# Substitutions in a nanobody against a Cytophagales endonuclease domain-containing protein

The target, an endonuclease domain-containing protein from Cytophagales (possibly one domain of it): MPRHPYYAWLKPYARRLRNHSTPGEIRLWCEVLRARKFYGYQFNRQLSIGRYIADFACRKLSLVVELDGKSHQYKVEEDRIRDEFMQSLGYRVVRIAESEVMNNLDNVIRTLESYLPENKSE

The starting nanobody, numbered sequentially along the chain: EVQLAESGGGLVEPGGSLRLSCAASGRSISDYTMGWGRQAPGKQRELVATINEYGITNYVDSVKGRFTISRDNAKNTVYLQMNSLKPEDTAVYYCNAVRFYNDADYETSWGQGTQVTVSS

All structures and binding changes here were computed, not measured.

## Step 1: Asn102Ser and Ala104Pro

With Asn102Ser and Ala104Pro in CDR3, the nanobody ranked about level with the starting design, which remained the running best. Neither side chain at 102 had a steady hold on the target. Pro104 kept alanine's contact with target Ser48 and added packing and a backbone hydrogen bond with Gly50, while binder Asn58 gained a hydrogen bond to target Arg92. These extra contacts brought no evident benefit.

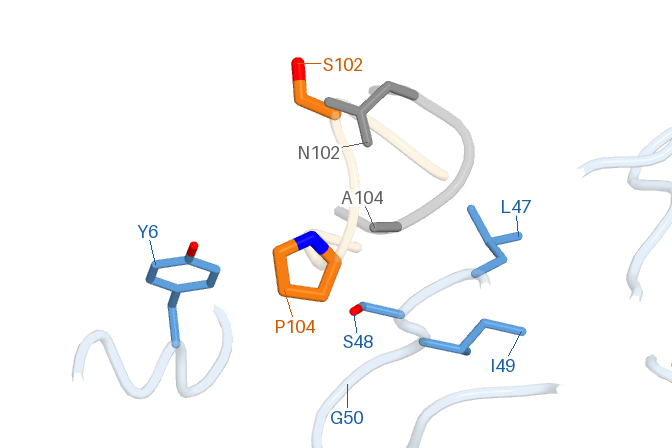
Ala104Pro and Asn102Ser with target Leu47, Ser48 and Gly50; in the close-ups, old side chains are gray, new ones orange and target residues blue. Each close-up shows one of several predicted models, with close polar atoms joined by dashes; only those that persist from model to model count as bonds in the text.

## Step 2: Thr50Arg and Val98Met

Thr50Arg in CDR2 and Val98Met in CDR3 were predicted to impair binding severely and were dropped. Thr50 had rested against target Gly90 and Val98 against Leu89, but the variant could not be placed reliably. Both replacements are longer, so crowding by either is a plausible cause.

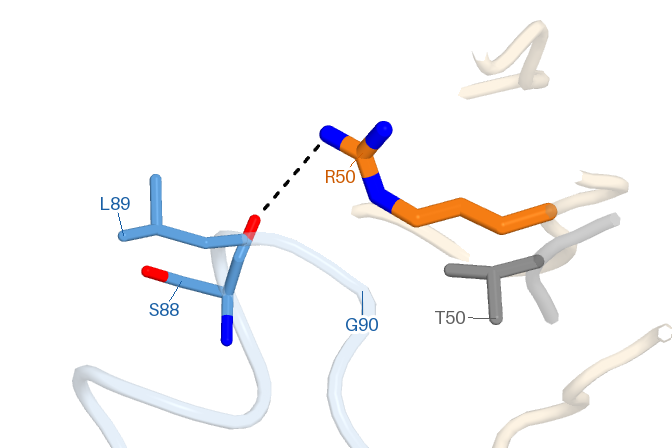
Thr50Arg with target Ser88, Leu89 and Gly90.

## Step 3: Asn52Asp and Asp105Glu

The variant carrying Asn52Asp in CDR2 and Asp105Glu in CDR3 ranked far lower and was discarded. Its binding position was uncertain. Asn52 had hydrogen-bonded to target Ser62 and the backbone of Lys60, whereas Asp105 had no steady partner. Aspartate adds a charge and cannot donate hydrogen bonds as asparagine does, making position 52 the likelier, though unproven, cause.

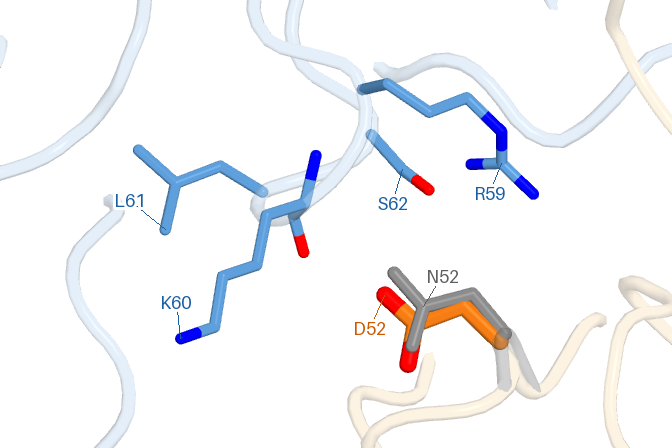
Asn52Asp, overlaid on the earlier pose, with target Lys60, Leu61 and Ser62.

## Step 4: Phe100Val and Asp103Tyr

Together, Phe100Val and Asp103Tyr in CDR3 were predicted to diminish binding, so neither was kept. Phe100 had lain against target Arg59, Leu89 and Tyr91, and Asp103 against target Leu47. No dependable arrangement emerged for the variant. Valine may be too small to span the ring's partners, although the bulky tyrosine could also be responsible.

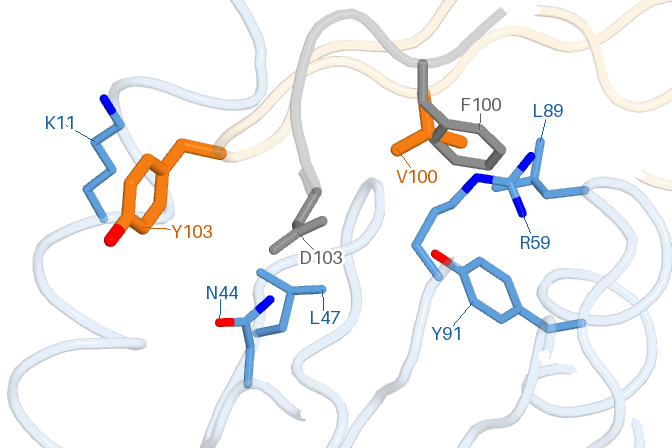
Asp103Tyr and Phe100Val, overlaid on the earlier pose, with target Leu47, Arg59, Leu89 and Tyr91.

## Step 5: Asn52Tyr

Asn52Tyr alone ranked far below the running best and was rejected. The amide that had bonded to target Lys60 and Ser62 was gone, and the complex could no longer be modelled with confidence. A large ring probably does not fit this small polar site.

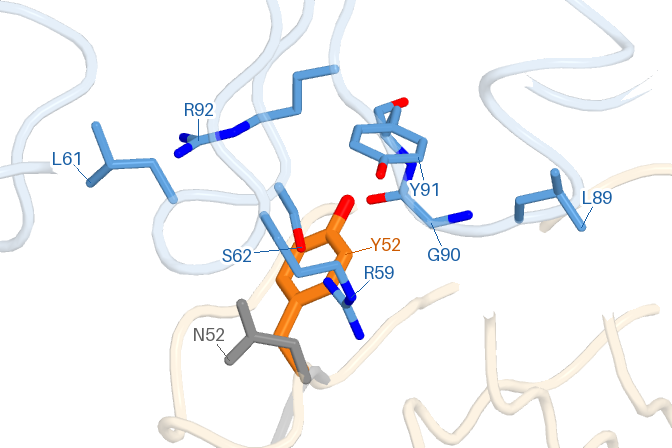
Asn52Tyr, overlaid on the earlier pose, with target Arg59, Leu61, Ser62 and Tyr91.

## Step 6: Asn58Phe

Asn58Phe in CDR2 was predicted to impair binding, leaving the starting design in place. Like asparagine, phenylalanine touched target Arg92. However, the binder's framework Leu47 lost contact with target Ser88, and its Thr50 with Gly90, suggesting that the ring pushed the neighboring surfaces apart.

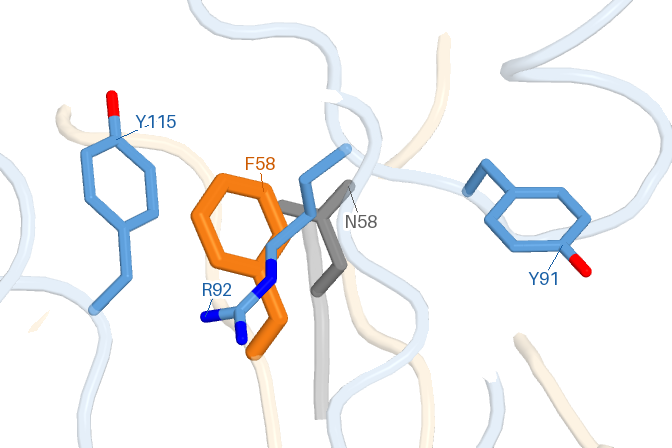
Asn58Phe with target Tyr91, Arg92 and Tyr115.

## Step 7: Asn52Ser and Tyr54Phe

Pairing Asn52Ser with Tyr54Phe in CDR2 left the ranking essentially unchanged, and the running best stood. Ser52 only grazed target Arg59 and Ser62, without asparagine's hydrogen bonds, while Phe54 still leaned on Lys60. Binder Leu47 gained target Gln87, and binder Ile56 lost Pro117. The hydrogen bonds at 52 thus seemed dispensable here, perhaps because serine is small and neutral, though Phe54 might have offset a loss.

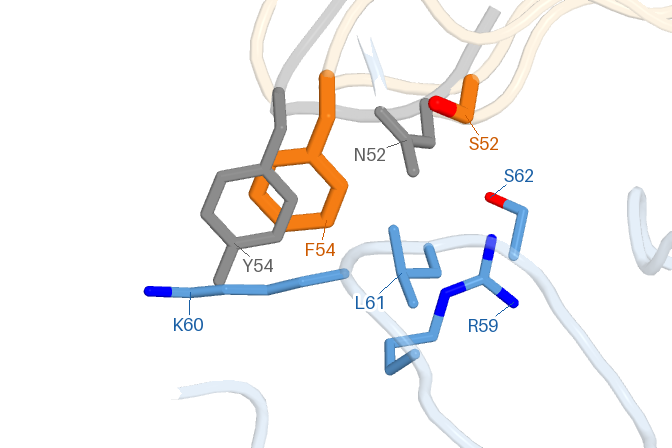
Asn52Ser and Tyr54Phe with target Arg59, Lys60 and Ser62.

## Step 8: Val98Ile and Phe100Trp

Val98Ile and Phe100Trp in CDR3 were predicted to boost binding, and this variant became the running best. Each kept its partners: target Leu89 for Ile98, and Arg59, Leu89 and Tyr91 for Trp100. Binder Leu47 also reached target Gln87, and Asn58 formed a hydrogen bond to the backbone of target Tyr91. Slightly larger hydrophobic side chains may cover the Leu89 patch more fully, but their separate contributions are unknown.

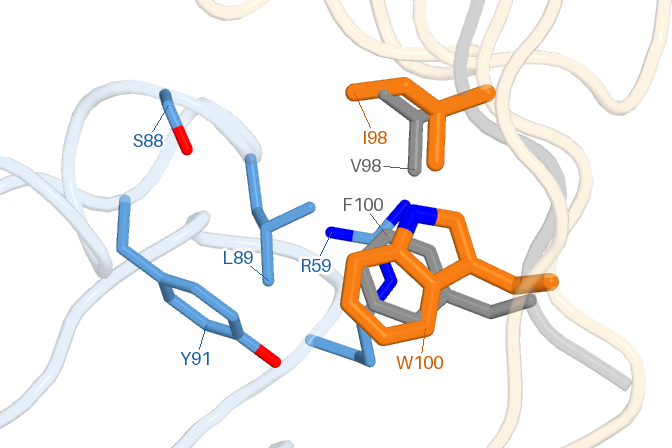
Phe100Trp and Val98Ile with target Arg59, Leu89 and Tyr91.

## Step 9: Asn96Phe and Thr108Arg

Adding Asn96Phe and Thr108Arg in CDR3 gave a design that ranked higher and took over as the running best. Residue 96 only brushed target Ser88, before and after. Thr108 had lacked a steady contact, whereas Arg108 hydrogen-bonded to both the side chain and backbone of Ser88. Arginine's reach and donor groups offer a likely explanation, although it was never tested without Phe96.

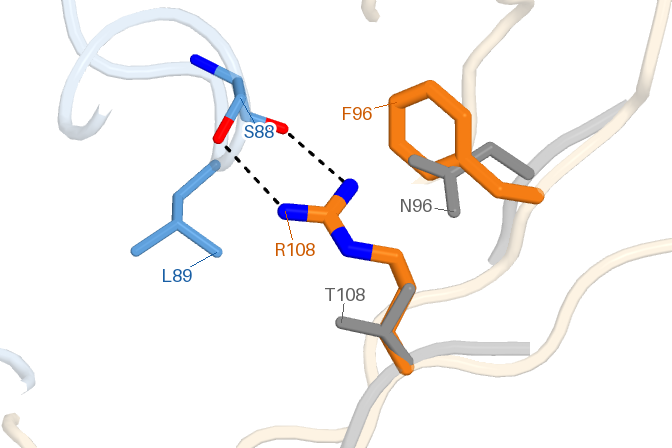
Thr108Arg and Asn96Phe with target Ser88 and Leu89.

## Step 10: Asn52Ile and Tyr106Val

A steep drop in rank followed Asn52Ile in CDR2 and Tyr106Val in CDR3, and both were abandoned. The variant had no trustworthy placement. Isoleucine is branched and nonpolar, unlike the amide that bonded to target Lys60 and Ser62, and valine is much shorter than the tyrosine that met Leu89. Either mismatch could account for the result.

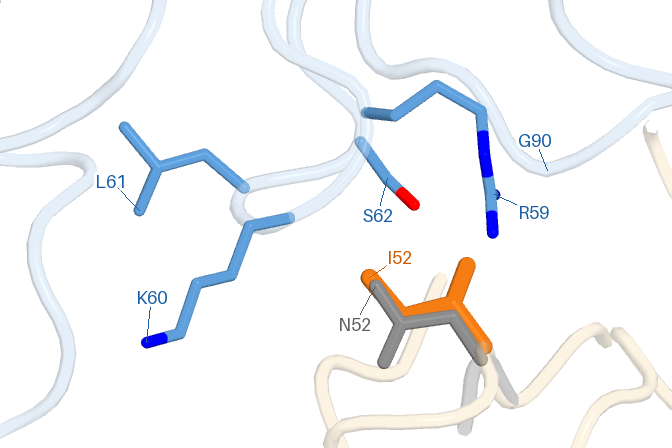
Asn52Ile, overlaid on the earlier pose, with target Lys60, Leu61 and Ser62.

## Step 11: Glu53Asp

Glu53Asp in CDR2 made little difference to predicted binding and was not adopted. The shorter acid preserved the salt bridge to target Arg59, although binder Asp103 lost its contact with that arginine. Either length apparently served, perhaps because arginine is flexible.

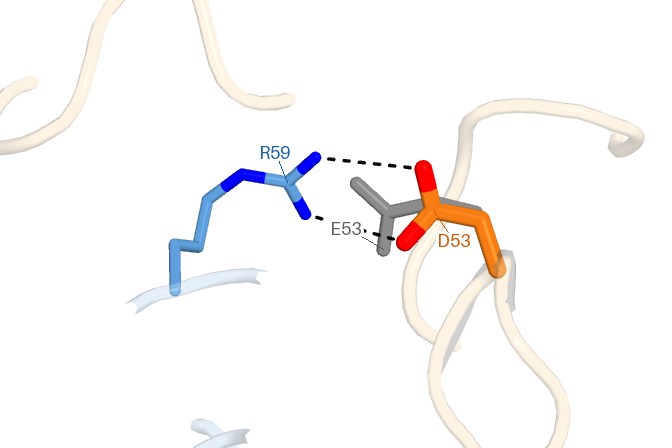
Glu53Asp with target Arg59.

## Step 12: Tyr54Leu

Tyr54Leu in CDR2 was predicted to improve binding and was carried forward in the new running best. Leucine lay against target Lys60 as tyrosine had, while binder Asp103 lost contact with target Leu47 and Arg59. An aliphatic side chain may suit lysine's hydrocarbon stem, but the contacts alone do not explain the gain.

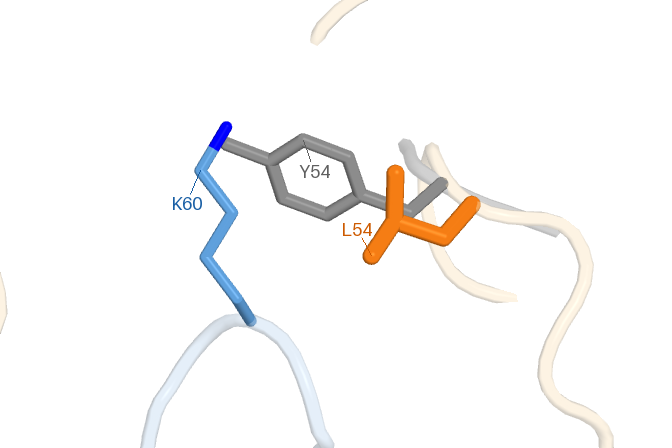
Tyr54Leu with target Lys60.

## Step 13: Ile56Asp

With Ile56Asp in CDR2, the design ranked far lower, so isoleucine stayed. Ile56 had nestled against target Leu61 and Pro117; aspartate instead formed a salt bridge with Arg92. The interface shifted as well. Binder Thr50 left target Gly90 for Gln87 and Ser88, and binder Thr33 met Leu89, while Asn52 and Leu54 both lost their hold on target Lys60. The salt bridge apparently could not repay the loss of a hydrophobic anchor.

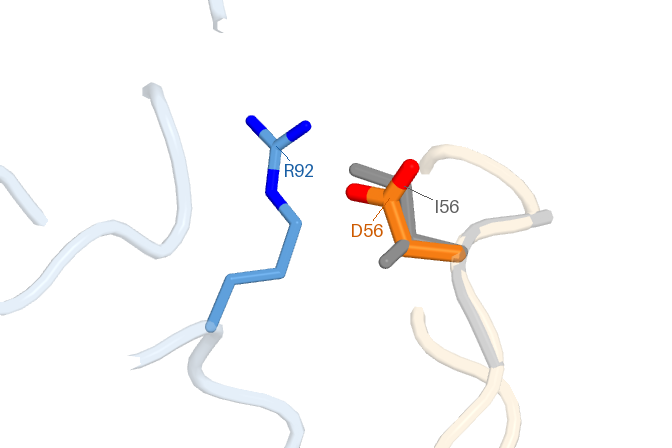
Ile56Asp with target Arg92, the old binder overlaid on the new pose.

## Step 14: Asn58Ser and Asn102Thr

Asn58Ser in CDR2 and Asn102Thr in CDR3 ranked about even with the running best, which was retained. Ser58 gave up the hydrogen bond to target Tyr91 and only skimmed Gln87, Gly90 and Arg92. Residue 102 stayed in marginal contact with target Arg59. Position 58 seemed to tolerate shrinking better than the enlargement in step 6.

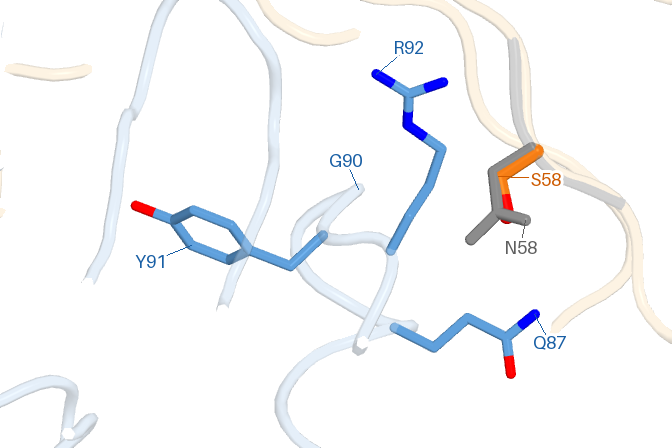
Asn58Ser with target Gln87, Gly90, Tyr91 and Arg92.

## Step 15: Tyr59Ile

Tyr59Ile in the binder's CDR2 was predicted to leave binding much the same and was not kept. Neither side chain engaged the target steadily, which probably explains the indifference.

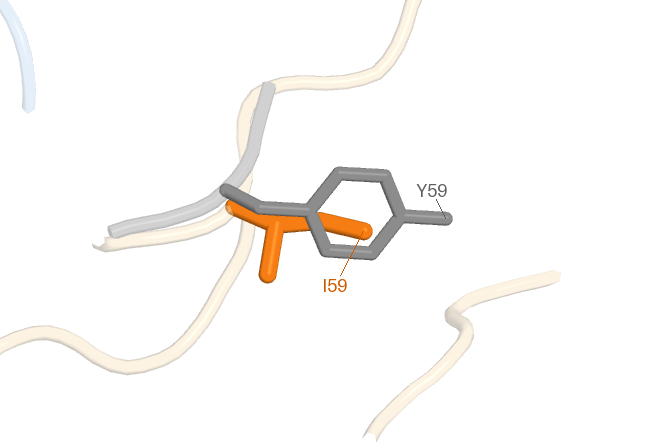
Tyr59Ile, with no target residue near enough to be drawn.

## What the target wants from a binder

The best design came from step 12 and combined Tyr54Leu, Asn96Phe, Val98Ile, Phe100Trp and Thr108Arg. It ranked far higher than the start, with a confidently predicted interface.

Its sequence: EVQLAESGGGLVEPGGSLRLSCAASGRSISDYTMGWGRQAPGKQRELVATINELGITNYVDSVKGRFTISRDNAKNTVYLQMNSLKPEDTAVYYCFAIRWYNDADYERSWGQGTQVTVSS

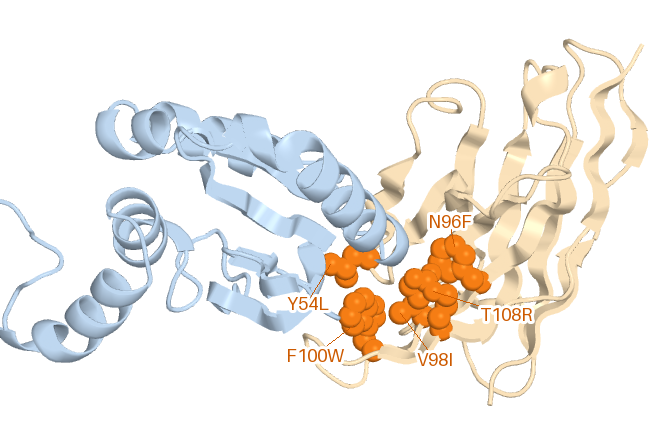
The final complex, with the target pale blue, the binder pale orange and side chains that differ from the start as orange spheres.

The predictions favor hydrophobic coverage of the target's helical Leu89 by binder Ile98, Trp100 and Tyr106, with the tryptophan also spanning target Arg59 and Tyr91. Nearby, they favor Arg108 as a long hydrogen-bond donor to target Ser88, tested only alongside Phe96. In CDR2, they favor a hydrophobic residue at 56 against target Leu61 and Pro117, leucine at 54 against Lys60, and a small neutral polar residue at 52 beside Ser62. Either acid at 53 can pair with target Arg59.

The predictions argue against bulk at binder positions 52 and 58, and against trading Ile56 for an acid, even one that gains a salt bridge. Less certainly, because these substitutions came in pairs, they discourage long side chains at 50 and 98, aspartate at 52, and shrinking the aromatics at 100 and 106.